# Fitting a Helical Minibinder to an ArsR Family Regulator

A phenylalanine stands out from a helix of the target, an ArsR family transcriptional regulator from *Dethiosulfovibrio*, and offers its aromatic ring to a binder. Leucine, methionine and cysteine side chains extend this nonpolar surface, with charged residues nearby.

Target sequence: MTEKDRTAAIFKALSHPLRLEVVRRLGHGEECACKIAQWFDSDRTTVSKHLAVLKDAGVLKDRKEGQWILYSVALCCVLDMIECIDSGQCGPIS

Starting minibinder, 65 residues: SAFEKLSPDKQTIARANAYLIRHFVRKNGGSEEEAEEAAEKFVELMAENEDLPSEEIVDKFLEML

A model of the two together, with the target as the first chain:
Amino acid sequence: MTEKDRTAAIFKALSHPLRLEVVRRLGHGEECACKIAQWFDSDRTTVSKHLAVLKDAGVLKDRKEGQWILYSVALCCVLDMIECIDSGQCGPIS
Amino acid sequence: SAFEKLSPDKQTIARANAYLIRHFVRKNGGSEEEAEEAAEKFVELMAENEDLPSEEIVDKFLEML
Repeated sequence: MTEKDRTAAIFKALSHPLRLEVVRRLGHGEECACKIAQWFDSDRTTVSKHLAVLKDAGVLKDRKEGQWILYSVALCCVLDMIECIDSGQCGPIS
Repeated sequence: SAFEKLSPDKQTIARANAYLIRHFVRKNGGSEEEAEEAAEKFVELMAENEDLPSEEIVDKFLEML
């Protein structure tokens, strides 16, 4: 996988409002897939597909703990991005 | 401005991607000016192509680089 392909995958993964919200909330700590699915009006299959897109792009990582799958943010620059957006200090251009 | 014409969900996407564009441009040796210019072009591309899937907008942007 080329660096350009990896960069493209990251941007595409983060160009969806549901996936951005998942990442924003996971910025506060890891959470199980079942609970993440409860955050939205979408069905579990749809949320699972979004989690897979984020994981495959390297934005999220998962680990198993017993029967549970726990997700957390893997790409550190995304955490800084979330802080910028939440503080309102990013601005659209400057 | 192009940003202000975007829907609220797209404004959030634009902020997130603009941040990451600046980050990656600077990480790859680009100047702060080049980073801001690239981020502005992405937002303009979003505003000009509101009907396109986000995946296609990203592809268009990366071809411009």

The binder's first helix lies across target Phe11, Ser15, Leu20 and Met81, while its third helix meets the region around target Lys12. All mutations are in the binder, and target residues are labelled as such. Every structure here, and every gain, loss or lack of change, is calculated rather than measured.

## 1. Position 12

Mutating threonine 12 to glutamate improves predicted binding. Both side chains only graze target Leu20 from the first helix, so direct contact does not explain the gain. Farther along, binder Leu20 picks up target Val78 and binder Phe24 picks up target Cys77, which may reflect a small shift of the helix. Glu12 is carried forward.

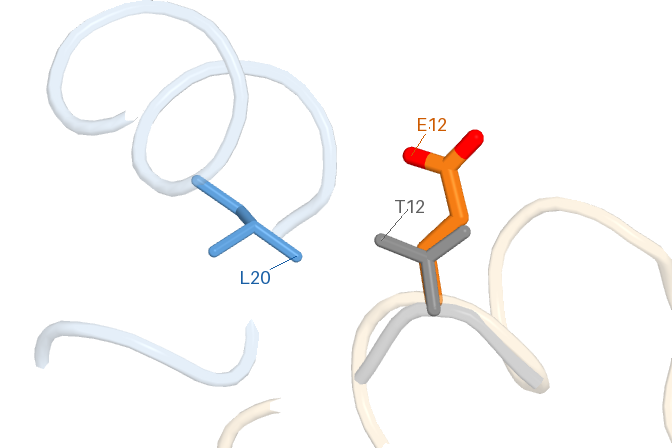
Threonine 12 to glutamate beside target Leu20, with the old side chain gray, the new one orange and the target blue. In every panel, a dashed line is a polar contact in that particular model; the discussion ignores those that don't recur across predictions.

## 2. Positions 1 and 9

This mutant combines serine 1 to threonine with aspartate 9 to tryptophan, and the predicted effect is negative. The binder's first residue loses a faint contact with target Ser94. Trp9 rests against target Pro17 just as aspartate does, so the large ring finds no new partner and may remain mostly exposed. Either mutation could be responsible, and neither is kept.

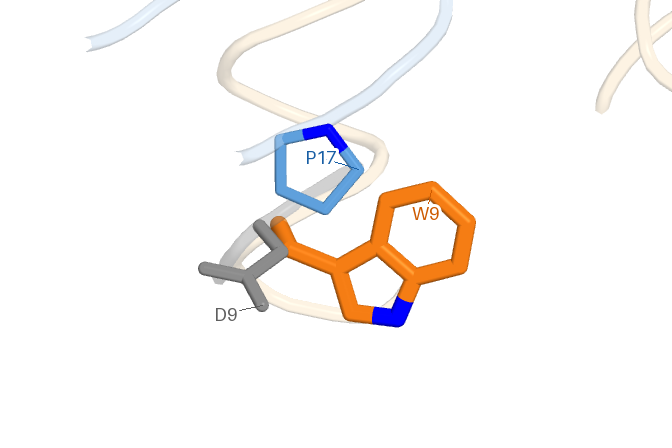
Aspartate 9 to tryptophan beside target Pro17.

## 3. Position 13

With isoleucine 13 to lysine, predicted affinity falls sharply. Ile13 lies against target Ser15 and His16, whereas the mutant cannot be placed reliably on the target. A plausible reason is the cost of drawing a charged amino group out of water into a close-fitting site. Isoleucine stays.

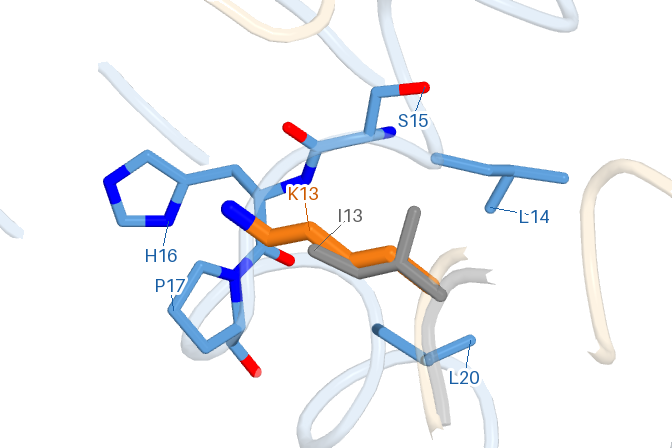
Isoleucine 13 to lysine, overlaid on the earlier pose near target Ser15, His16 and Pro17.

## 4. Positions 17 and 40

Changing asparagine 17 to isoleucine and glutamate 40 to arginine makes the modelled interaction stronger. Asn17 touches target Phe11 and hydrogen bonds to target Ser15. Isoleucine gives up that bond and fits against target Phe11 and Leu14. On the second helix, Arg40 just reaches target Ile93, where glutamate has no lasting contact.

Added nonpolar burial at position 17 is a likely explanation, although the mutations are not tested separately. Both enter the best design so far.

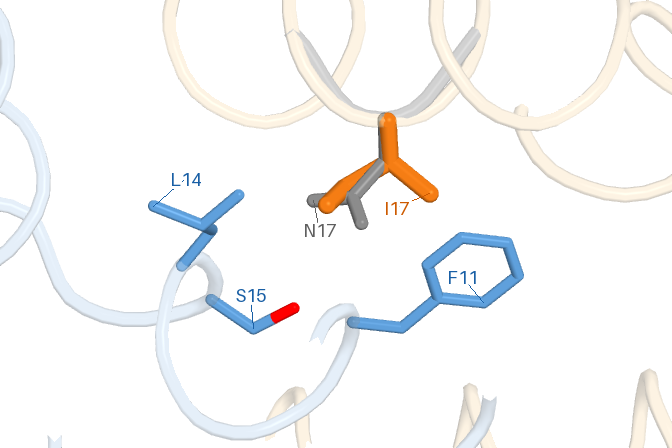
Asparagine 17 to isoleucine among target Phe11, Leu14 and Ser15.

## 5. Positions 19 and 20

Tyrosine 19 to proline, together with leucine 20 to tyrosine, greatly reduces predicted binding. Binder Tyr19 covers target Asp80, Met81 and Cys84, and binder Leu20 meets target Phe11 and Cys77. No dependable arrangement emerges for the mutant. Proline lacks the backbone amide hydrogen and may disrupt the first helix, while the new tyrosine may crowd the interface. Both mutations are discarded.

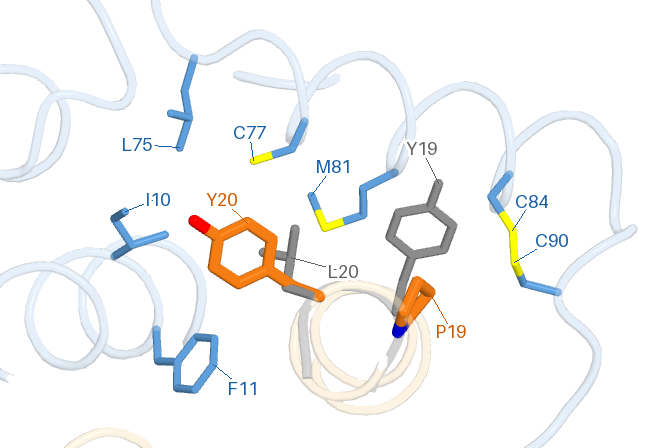
Tyrosine 19 to proline and leucine 20 to tyrosine near target Phe11, Cys77, Met81 and Cys84.

## 6. Position 13

The isoleucine 13 to glutamine mutant is inferior by the score. In the best design so far, Ile13 sits firmly against target Ser15, His16 and Pro17. Glutamine only skims that stretch, and binder Asp9 loses target Pro17. The site appears to prefer a compact nonpolar group to a flexible polar one, so Ile13 remains.

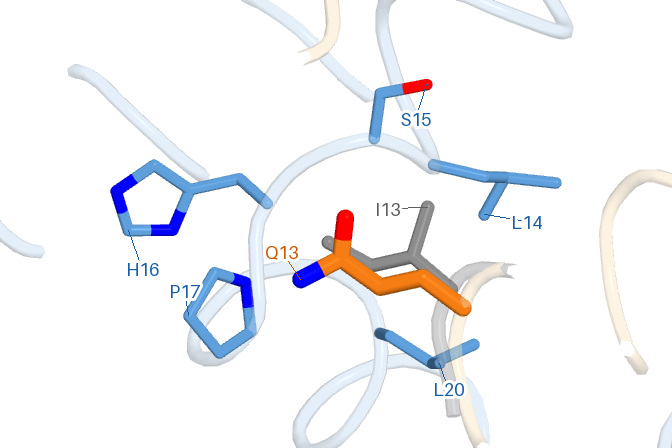
Isoleucine 13 to glutamine with target Leu14, Ser15, His16, Pro17 and Leu20.

## 7. Positions 18, 19 and 55

Alanine 18 to tyrosine, tyrosine 19 to lysine and glutamate 55 to leucine have a strongly negative predicted effect. Beforehand, Ala18 touches target Ile93, Tyr19 covers the patch around target Met81, and Glu55 forms a salt bridge with target Arg19.

The mutant's placement is too uncertain to assign contacts. Added bulk, a charge on a largely nonpolar patch and a lost ion pair could each contribute. None of the mutations is retained.

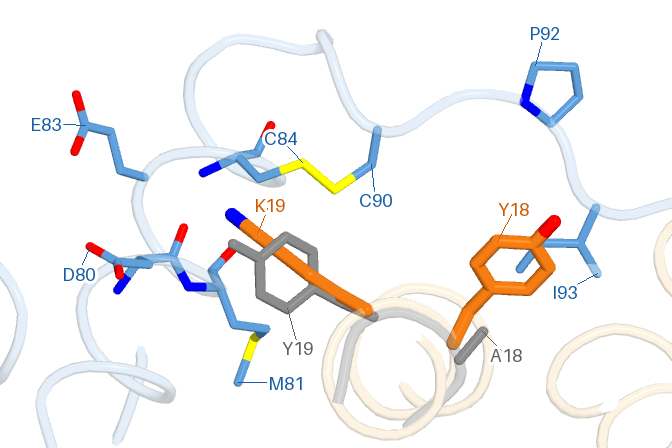
Alanine 18 to tyrosine and tyrosine 19 to lysine, overlaid on the earlier pose near target Met81, Cys84 and Ile93.

## 8. Positions 3, 13 and 21

Next come phenylalanine 3 to valine, isoleucine 13 to methionine and isoleucine 21 to glycine. The modelled interaction gets much weaker. Val3, in the opening loop, no longer holds target Ile93, and Gly21 keeps only a trace of the contact with target Phe11. Met13 reaches target Leu14 and Leu20 but leaves target Pro17. Lost nonpolar surface and glycine's poor helix propensity probably outweigh any gain, and the mutant is dropped.

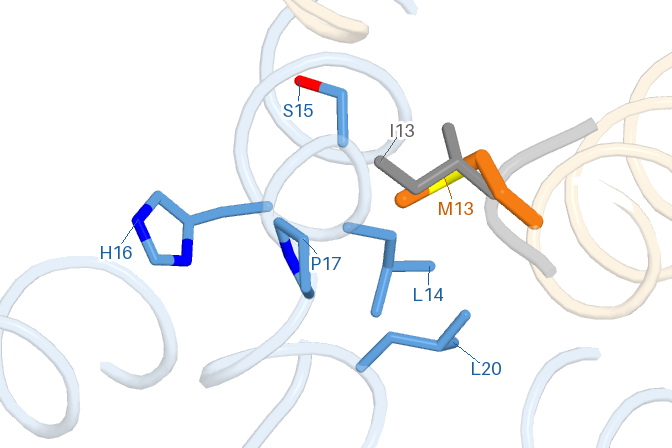
Isoleucine 13 to methionine with target Leu14, Ser15, His16, Pro17 and Leu20.

## 9. Positions 17 and 40

On changing isoleucine 17 to phenylalanine and arginine 40 back to glutamate, predicted affinity falls steeply. Phe17 keeps target Phe11 and Leu14 and adds target Ser15, while Glu40 hydrogen bonds to target Ser94. However, binder Ile13 loses target Ser15 and His16, and binder Asp9 loses target Pro17. The larger ring may be levering that end of the helix away. Ile17 and Arg40 stay.

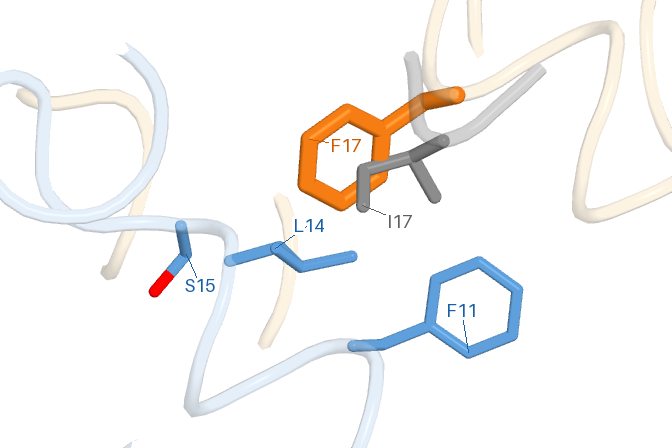
Isoleucine 17 to phenylalanine among target Phe11, Leu14 and Ser15.

## 10. Positions 15 and 16

A mutant pairing arginine 15 to tyrosine with alanine 16 to valine is far inferior by the score. Tyr15 keeps target Ile85 and adds target Ile93. Val16 keeps target Leu20 and Met81 and adds target Leu14. Meanwhile, binder Tyr19 and Leu20 lose target Asp80 and Cys77, respectively. Valine may be too bulky for the space alanine fills, though its effect is not isolated. The pair is set aside.

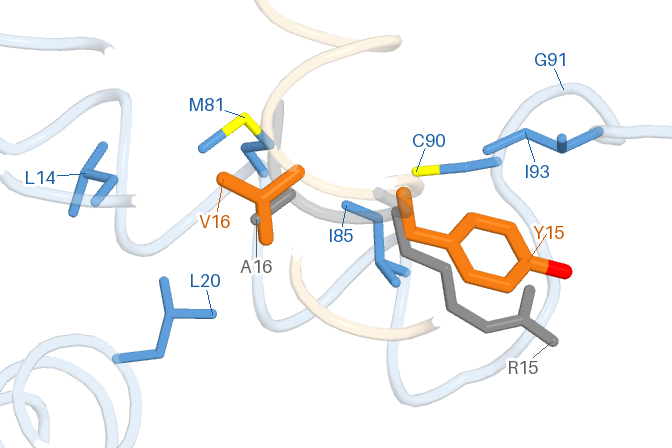
Arginine 15 to tyrosine and alanine 16 to valine near target Leu14, Leu20, Met81, Ile85 and Ile93.

## 11. Positions 10, 13 and 23

Lysine 10 to arginine, isoleucine 13 to valine and histidine 23 to alanine leave predicted binding essentially unchanged. Position 10 has no persistent partner in either form. Valine, branched and nonpolar like isoleucine, preserves contact with target Ser15 and His16, while Ala23 gives up target Cys77. The mutations may be individually mild or may offset one another. The best design so far stands.

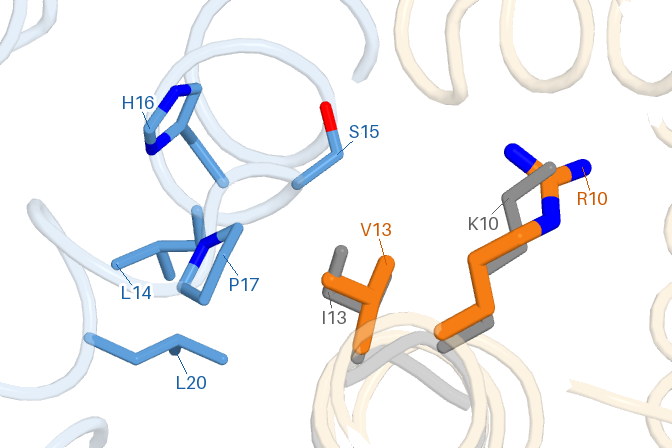
Lysine 10 to arginine and isoleucine 13 to valine, with target Ser15, His16 and Pro17.

## 12. Positions 15, 21 and 24

For arginine 15 to glutamine, isoleucine 21 to serine and phenylalanine 24 to arginine, the predicted effect is about neutral. Gln15 still leans on target Ile85. Binder Ser21 scarcely meets target Phe11, and binder Arg24 leaves that ring and only brushes target Thr7. Binder Phe61 and Leu62 now contact target Phe11, perhaps compensating for the lost cover. These mutations are not adopted.

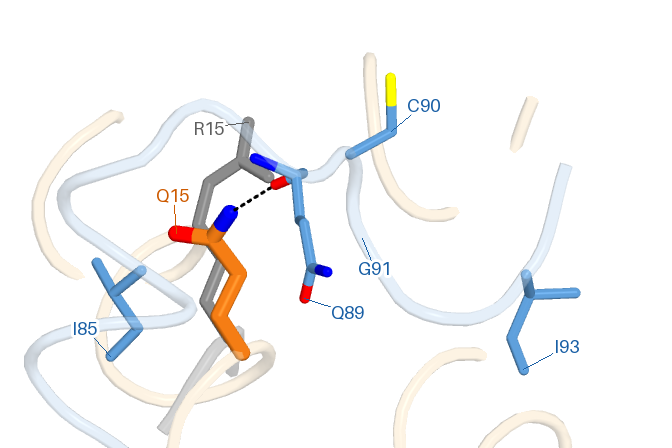
Arginine 15 to glutamine near target Ile85, Cys90 and Ile93.

## 13. Positions 19, 24 and 55

After tyrosine 19 to isoleucine, phenylalanine 24 to leucine and glutamate 55 to aspartate, predicted affinity holds roughly level. Ile19 retains target Met81 and Cys84 and trades target Asp80 for Ile85 and Cys90, suggesting that a ring is not essential here. Leu24 loses target Phe11. The shorter Asp55 makes no salt bridge to target Arg19, and one between binder Glu12 and target Arg24 also disappears. Gains and losses may cancel, and nothing is carried forward.

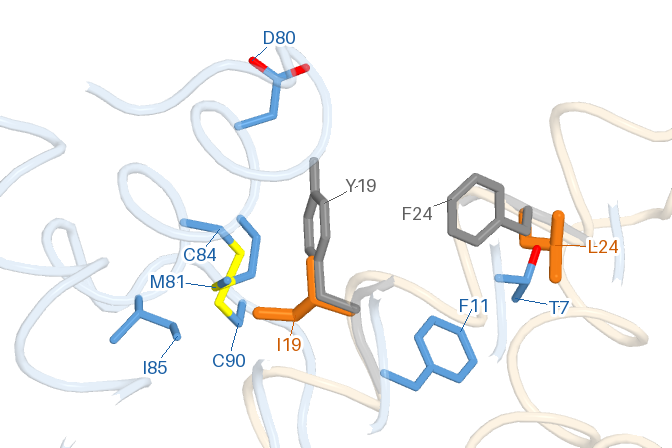
Tyrosine 19 to isoleucine and phenylalanine 24 to leucine with target Thr7, Phe11, Met81 and Cys84.

## 14. Positions 13, 18 and 24

Combining isoleucine 13 to valine, alanine 18 to valine and phenylalanine 24 to tyrosine raises predicted affinity. Val13 keeps target Ser15 and His16 but releases target Pro17. Val18 stays on target Ile93, which binder Arg15 now also reaches, and Tyr24 maintains the contacts with target Thr7 and Phe11.

Fuller cover of target Ile93 could help, but the contacts single out no one mutation. This mutant becomes the best design so far.

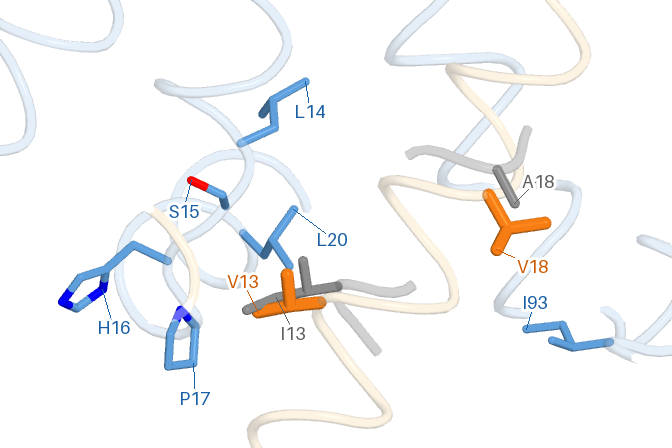
Isoleucine 13 to valine and alanine 18 to valine with target Ser15, His16 and Ile93.

## 15. Positions 20 and 59

With leucine 20 to tyrosine and aspartate 59 to tryptophan, predicted binding is greatly reduced. Tyr20 keeps target Phe11, Leu14 and Met81 and adds hydrogen bonds to the backbone of target Cys77 and Val78. Yet binder His23 loses target Cys77, and binder Tyr24 loses target Phe11. Trp59 still touches target Lys12 but cannot form aspartate's salt bridge. Crowding, the lost charge pair or both may outweigh the new bonds. Neither mutation is kept.

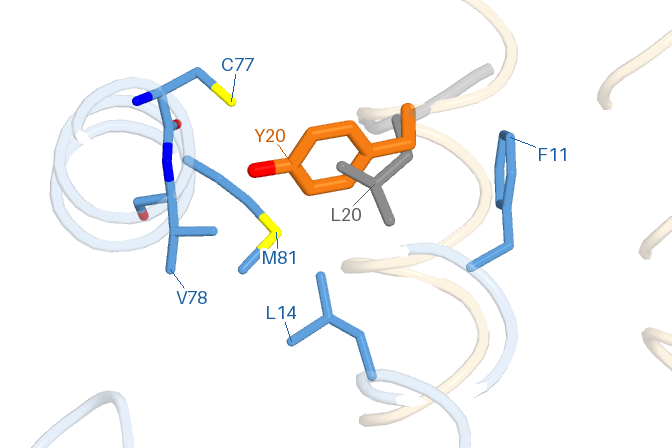
Leucine 20 to tyrosine among target Phe11, Leu14, Cys77, Val78 and Met81.

## 16. Position 18

Mutating valine 18 to serine weakens the modelled interaction. The small polar side chain does not maintain valine's contact with target Ile93, and binder Arg22 loses its hydrogen bond to the backbone of target Pro92. This single mutation suggests that a nonpolar group here helps hold the target's C-terminal loop. Val18 is retained.

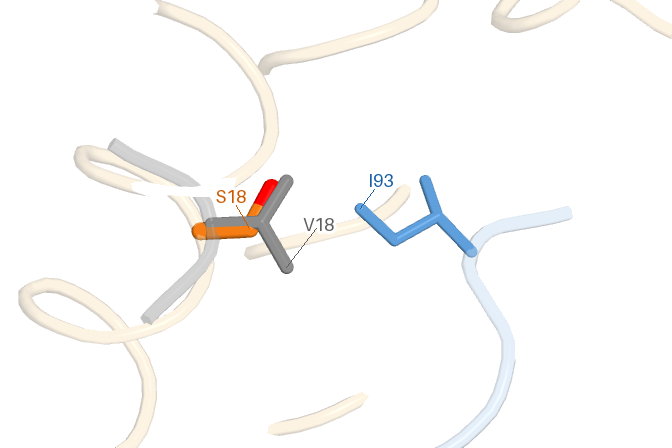
Valine 18 to serine beside target Ile93.

## The resulting design

Mutant 14 is the best overall and is far superior to the start by the score. It carries Glu12, Val13, Ile17, Val18, Tyr24 and Arg40, and its interface is predicted with confidence.

Final sequence: SAFEKLSPDKQEVARAIVYLIRHYVRKNGGSEEEAEEAARKFVELMAENEDLPSEEIVDKFLEML

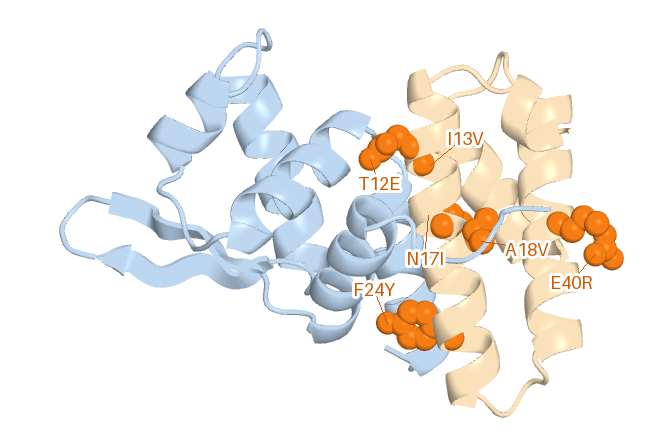
The final complex, with the target pale blue, the binder pale orange and side chains that differ from the start as orange spheres.

## What the target wants from a binder

The predictions favor a first helix with nonpolar side chains of closely matched size. Binder Ile17, Leu20, Ile21 and Tyr24 gather around target Phe11, supported by Val58 and Leu62 from the third helix. Position 13 suits valine or isoleucine against target Ser15 and His16. Alanine at 16 and tyrosine, or possibly isoleucine, at 19 cover target Met81, while binder Phe3 and Val18 hold target Ile93.

Around this core, the favored design pairs binder Glu12, Glu55 and Asp59 with target Arg24, Arg19 and Lys12, respectively, and binder Arg22 hydrogen bonds to the backbone of the target's C-terminal loop. Positions 15, 21, 23 and 24 tolerate some substitutions, at least in the combinations tried.

The predictions disfavor lysine or glutamine at 13 and serine at 18. Less certainly, because the evidence comes from combined mutations, they disfavor aromatic rings at 17 and 20, extra bulk at 16, lysine at 19, and proline or glycine within the first helix. A larger side chain that adds contacts of its own is a poor trade in these models when its neighbors lose theirs.